Tuning a minibinder against a tetratricopeptide repeat protein

The target is a tetratricopeptide repeat protein from Gammaproteobacteria: MQNWERLTRQANRAYSSHAFSDAVDLNRQALAQAEMSFDDDFHRDAESAVAAAAVSFLNIAESYTALGDFVSANTQYESAMNFLQTIITRTDVDDEQHNLIMRTATHIRFEWELFTQSHSKNITAQSKILMQALSSAVSSSKAAIHH

The starting design is a 94-residue minibinder: MTEEEARAELRRIALEFVKLGREGFRRFLNSPDEPPEGDLMKKAKAVFRFDGNPQDPESIRRELDDIAEALRILDVEDDPEGKEILARIREMKA

Predicted complex (target, then binder):
């Protein structure tokens, strides 16, 4: 986690200096750290592991948005949601971890919706399907979850 | 207040929290000061603290407590929007 924090702070300094390509690269390095250690970190402290990855995805999306690359920004929201789906399907998650993943997905969806309100012309049909698929990913009892 | 009304109010509070929490986190990331070690992770965790779909009154109360704590961690409890969220939480818990 210390390496993730250092990279995330460096990326923020680049972002604040309008060096948005550097901010993308540094946040991608932070994401790589969070993903590389994810399995161990998730078992030790699931909330920190998920937060590090999720923040990194969102920071990359913001950096691409600042570059005007809305297609790449949208891809990061998609990737964040796919990452959370992978966690649920690859690991035995208990009820607390399941709730953690759902909380994180709900937050990302809200930020993604704010992004699309500003840049909807750049959202592909596949992105809209994926966004709605997370709402209906559980076409059984969980499909009735409302926000 | 009915459970249905409480869930609807919580959802409105949660939406306001997402907007304000995002603003607080961005403000923190844009600060020129070097944060203490671990402070960034603490704030990152606070961004994702709401459930969005609590099933019972005890869970609703826990969610409200979590939102209030997240506002404090993200340094937005003194913002006008933060004060309004806290006031609504107090009314729901009364």

The site is mostly helical. The binder's first helix runs from target F110 past E62 to N12, and the following loop passes target R9. Its second helix and the loop beyond cover target W4, a nonpolar patch around V55, and H107. All structures and outcomes here are a structural model's predictions, plausible but untested by experiment. Each candidate alters the working design, the best binder so far.

1. With N to L at position 30, G to N at 38 and A to L at 44, the binder is predicted to bind far more loosely. Originally, N30 hydrogen-bonds to target S16, the G38 backbone bonds to target E5, and A44 grazes target W4, A51 and V55. Larger side chains may crowd the interface, but the candidate cannot be placed reliably enough to tell.

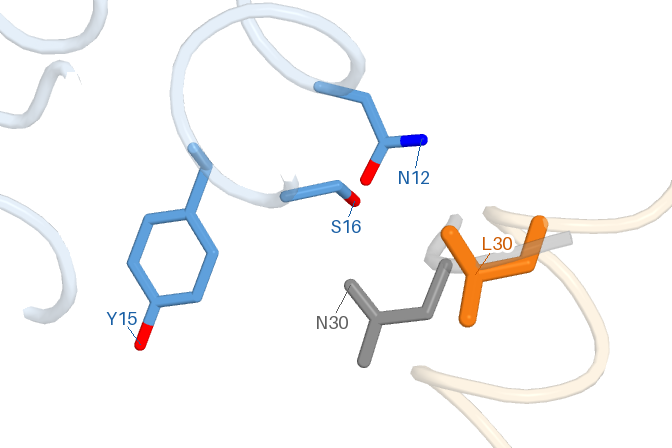
N to L at position 30, overlaid on the earlier pose near target N12, Y15 and S16, with the old side chain gray, the new orange and target residues blue. Each close-up shows one of several predicted models, with close polar atoms joined by dashes; the text counts only contacts that most of the models share.

2. The computed effect of L to P at position 15 and D to M at 51 is favorable, and both carry forward. Proline keeps the first helix's contact with target F110, while loop position 51 moves from target R103 to N99. Binder R22 also gains a hydrogen bond to target N59. Neither replacement can take sole credit.

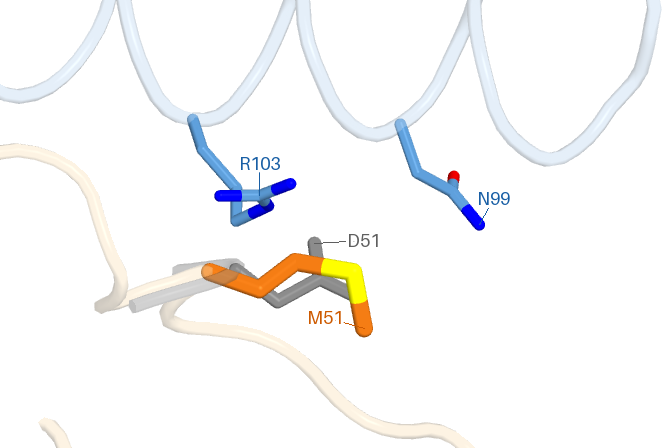
D to M at position 51, with target N99 and R103.

3. The binder with V to L at position 47 is predicted to outbind the working design, and succeeds it. In the second helix, both residues rest against target H107 and make a backbone hydrogen bond to it. The longer leucine may fit more snugly, though these unchanged contacts don't explain the gain.

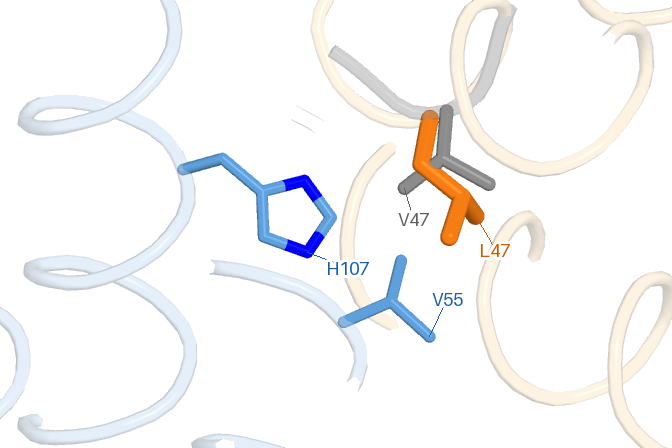
V to L at position 47, with target V55 and H107.

4. Given L to R at position 29, P to R at 35 and L to F at 40, modelled binding loosens. Binder positions 29 and 35 both let go of target R9, and position 40 leaves target W4. Arginines near the positively charged target R9 may be unwelcome, but the replacements' effects cannot be separated.

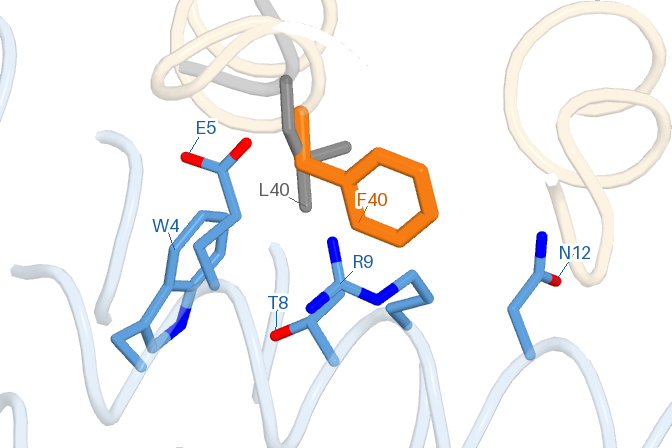
L to F at position 40, with target W4, E5, T8 and R9.

5. Together, A to W at position 14, N to H at 30 and F to N at 48 have a strongly unfavorable predicted effect. Binder F48 reaches from its loop in among target A51, A54, V55, L58, T104 and H107. Small, polar asparagine only skims this pocket, a likely cause, although position 30 also loses hydrogen bonds to target N12 and S16.

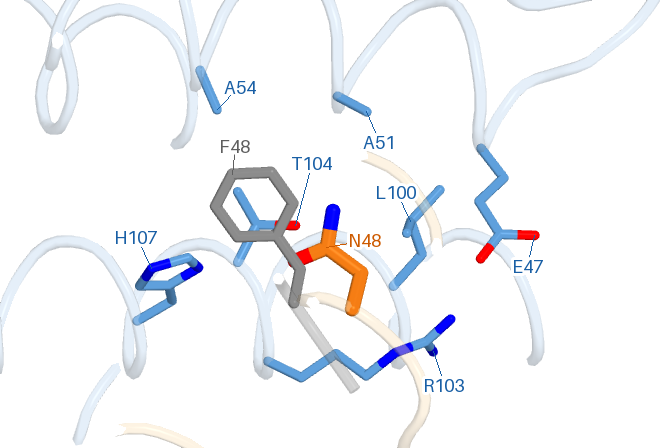
F to N at position 48, with target A51, A54, T104 and H107.

6. The candidate with R to P at position 22 is expected to underperform the working design. Arginine forms salt bridges with target E62 and E111 and a hydrogen bond with target N59. Proline hardly reaches E111, and may also distort the first helix.

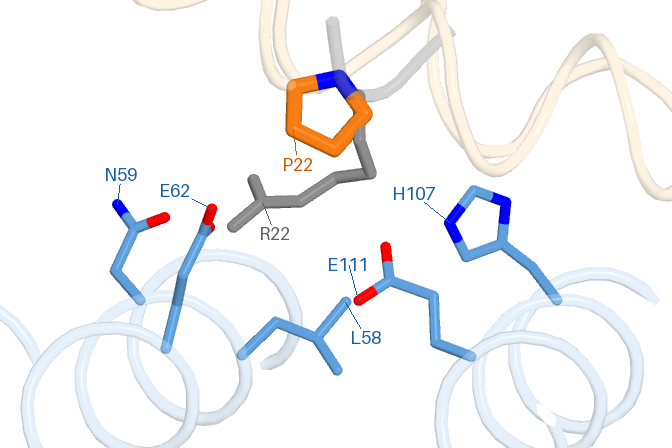
R to P at position 22, with target N59, E62 and E111.

7. With R to N at position 26, E to D at 34 and F to E at 48, predicted binding is much weaker. Position 26 loses its salt bridge to target E62, and glutamate at 48 keeps only target H107 from the largely nonpolar pocket. A new salt bridge from binder D34 to target R13 apparently cannot compensate.

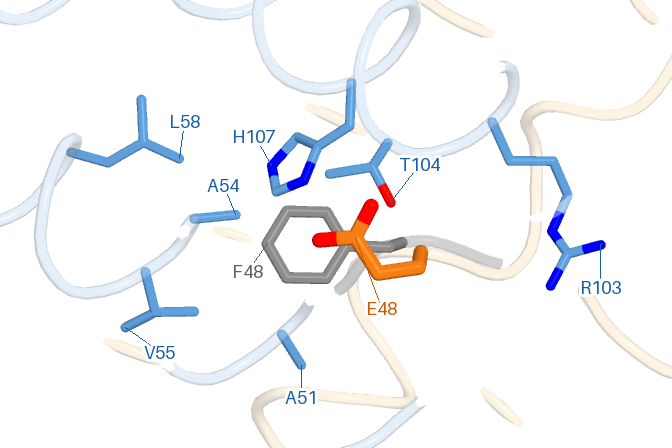
F to E at position 48, with target A51, V55, L58 and H107.

8. The modelled effect of R to S at position 26 and L to N at 47 is strongly unfavorable. From the first helix, arginine reaches target N12, Y15 and E62, whereas short serine finds no lasting partner. Position 47 keeps its contacts with target H107, which points to the lost arginine without isolating it.

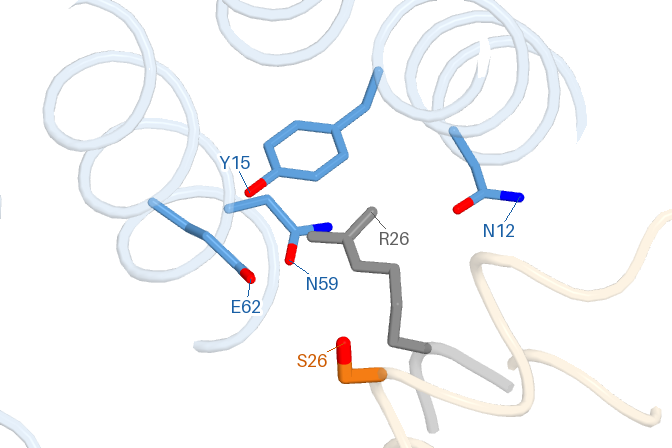
R to S at position 26, with target N12, Y15 and E62.

9. The binder with P to R at position 15 is predicted to match the working design, which stays unchanged. Arginine still touches target F110 and adds a salt bridge to target E113. Losses elsewhere, including the bridge from binder R49 to target E47, may offset it.

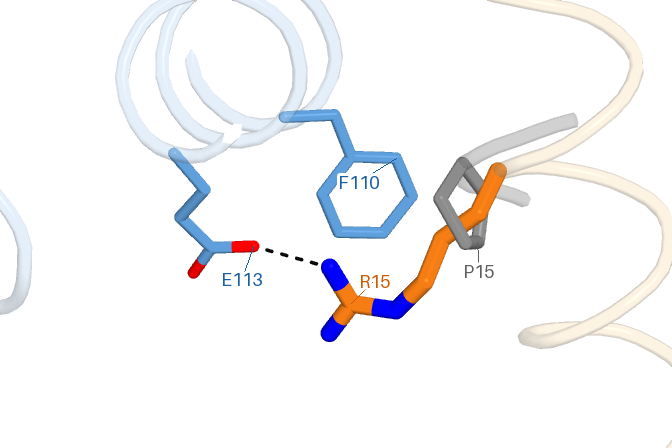
P to R at position 15, with target F110 and E113.

10. After D to W at position 33, L to T at 47 and F to W at 48, computed binding is far looser. Loop position 33 stays clear of the target. Tryptophan at 48 occupies the same pocket, but backbone hydrogen bonds from binder 47 and 48 to target H107 and R103, respectively, disappear. The bulkier ring or the branched threonine may displace this segment.

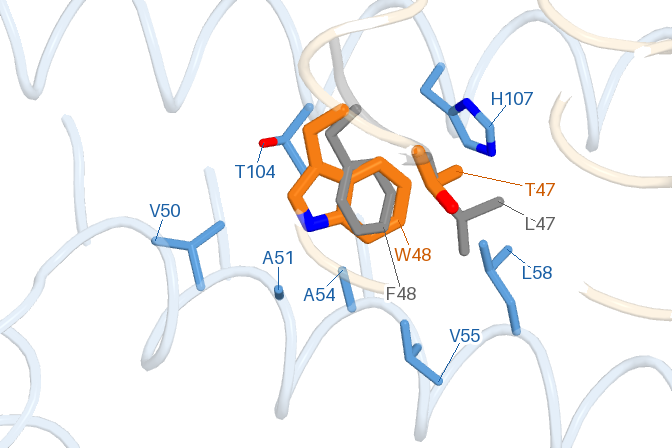
F to W at position 48 and L to T at 47, with target A51, V55, L58 and H107.

11. The predicted effect of P to L at position 15, L to I at 40 and R to A at 49 is favorable, and all three carry forward. Leucine, well suited to a helix, touches target L114 as well as F110. Isoleucine keeps target W4 and adds a backbone hydrogen bond to target E5. Alanine gives up the salt bridge to target E47 but removes a positive charge beside target R103. Any of these could contribute.

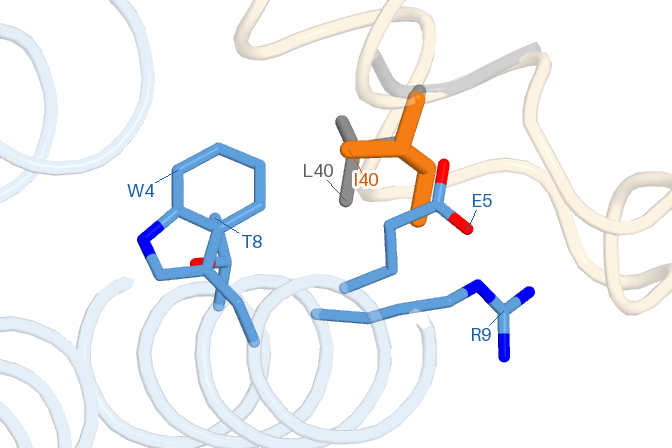
L to I at position 40, with target W4, E5, T8 and R9.

12. The candidate with R to N at position 22 and S to Y at 31 roughly equals the working design in predicted binding, and is not kept. Asparagine trades arginine's salt bridges for hydrogen bonds to target H107 and E111, while loop position 31 adds a backbone bond to target R13. These may balance the loss.

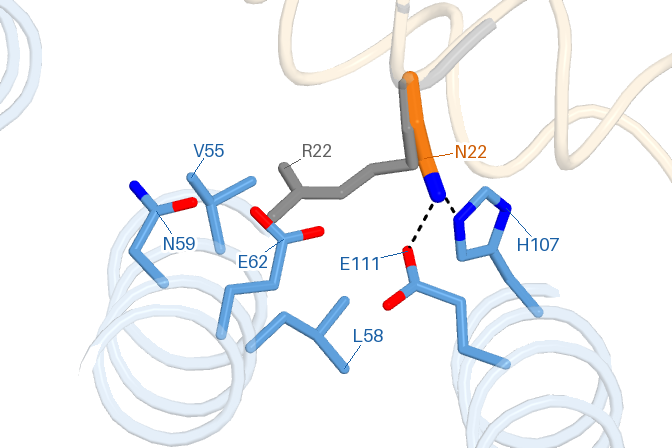
R to N at position 22, with target E62, H107 and E111.

13. With G to R at position 38, F to M at 48 and F to D at 50, the binder is expected to hold more loosely. Position 38 loses its backbone bond to target E5. Methionine retains most of the pocket but not the backbone bond to target R103. Aspartate pairs with that arginine, abandoning target T106 and F110.

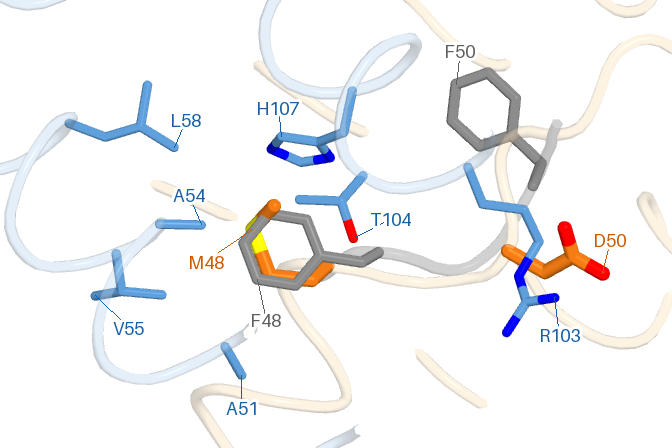
F to M at position 48 and F to D at 50, with target V55, R103 and H107.

14. The computed effect of S to W at position 31 and L to H at 47 is about neutral, so neither is kept. Histidine preserves the backbone bond to target H107 and also touches target V55, while position 31 adds a backbone bond to target R13. Binder F48 slips from target L58, perhaps offsetting these additions.

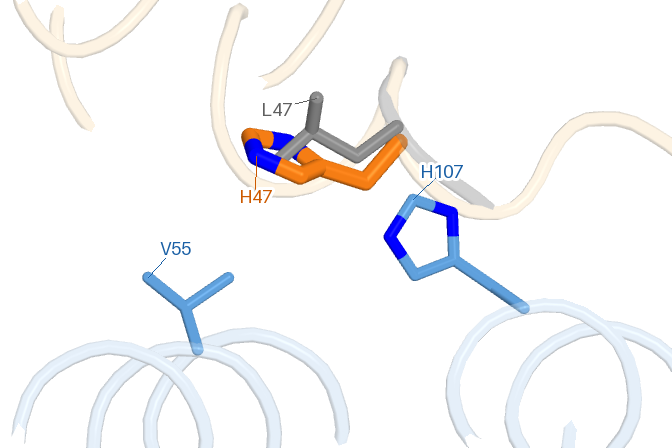
L to H at position 47, with target V55 and H107.

15. The binder with K to F at position 19 and F to Y at 50 is predicted to fall short of the working design. Position 19, in the first helix, loses target L114. Tyrosine leaves target F110 and only brushes T106, perhaps because its hydroxyl suits that surface poorly.

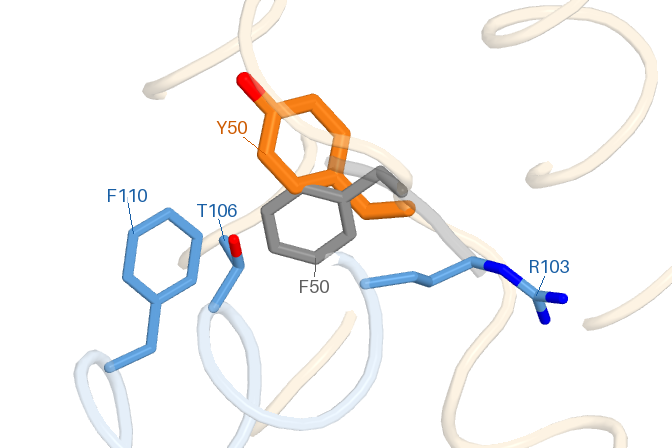
F to Y at position 50, with target R103, T106 and F110.

16. With F to L at position 25 and F to R at 48, modelled binding weakens. The smaller leucine no longer reaches target V55 from the first helix. Arginine finds polar partners in target E47 and T104 but gives up A54, V55 and L58, suggesting that the new bonds do not repay the lost nonpolar contact.

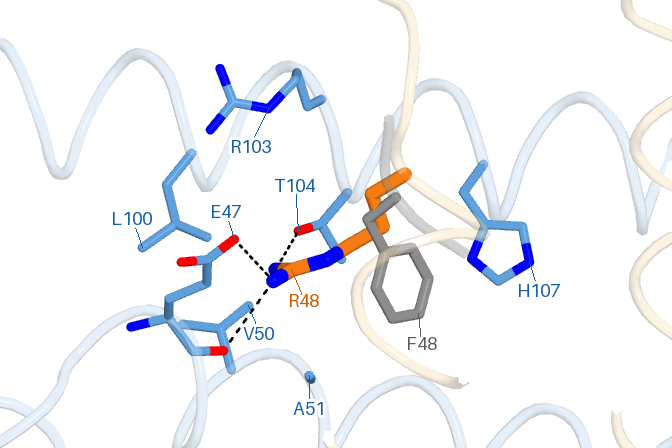
F to R at position 48, with target E47, A51, T104 and H107.

The best design overall is candidate 11: MTEEEARAELRRIALEFVKLGREGFRRFLNSPDEPPEGDIMKKAKALFAFMGNPQDPESIRRELDDIAEALRILDVEDDPEGKEILARIREMKA

It is predicted to bind far better than the start. It carries I40, L47, A49 and M51, with position 15 back at its original leucine.

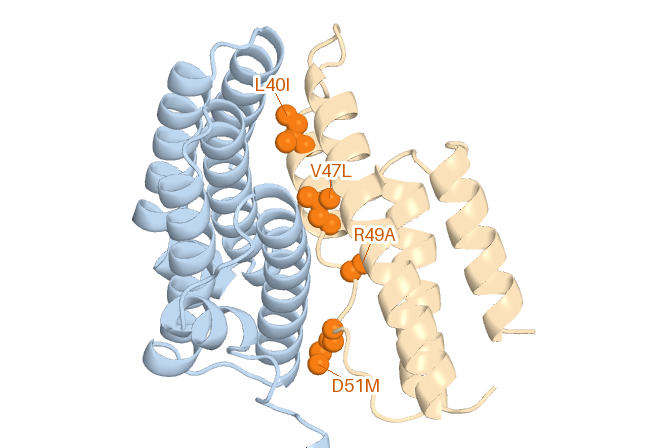
The final complex, with the target pale blue, the binder pale orange and side chains that differ from the start as orange spheres.

What does this target want? The predictions favor phenylalanine at binder position 48, filling the pocket between target V55 and H107. Every candidate replacing it fares worse, though always alongside other replacements. Around it, they favor nonpolar side chains: binder L47 against target H107, F25 against target V55, L15 and F50 against target F110, and I40 and M41 over target W4. The best design also has uncharged residues at 49 and 51, beside target R103.

On the polar side, the predictions favor arginine at binder position 26 to reach target E62, asparagine at 30 for target N12 and S16, and a hydrogen-bond donor at 22 for target E111. They argue against proline at 22 and, less directly, against short side chains at 26, polar or oversized ones at 48, polar ones at 50, and replacing glycine at 38. An added salt bridge alone is no reason to expect tighter binding.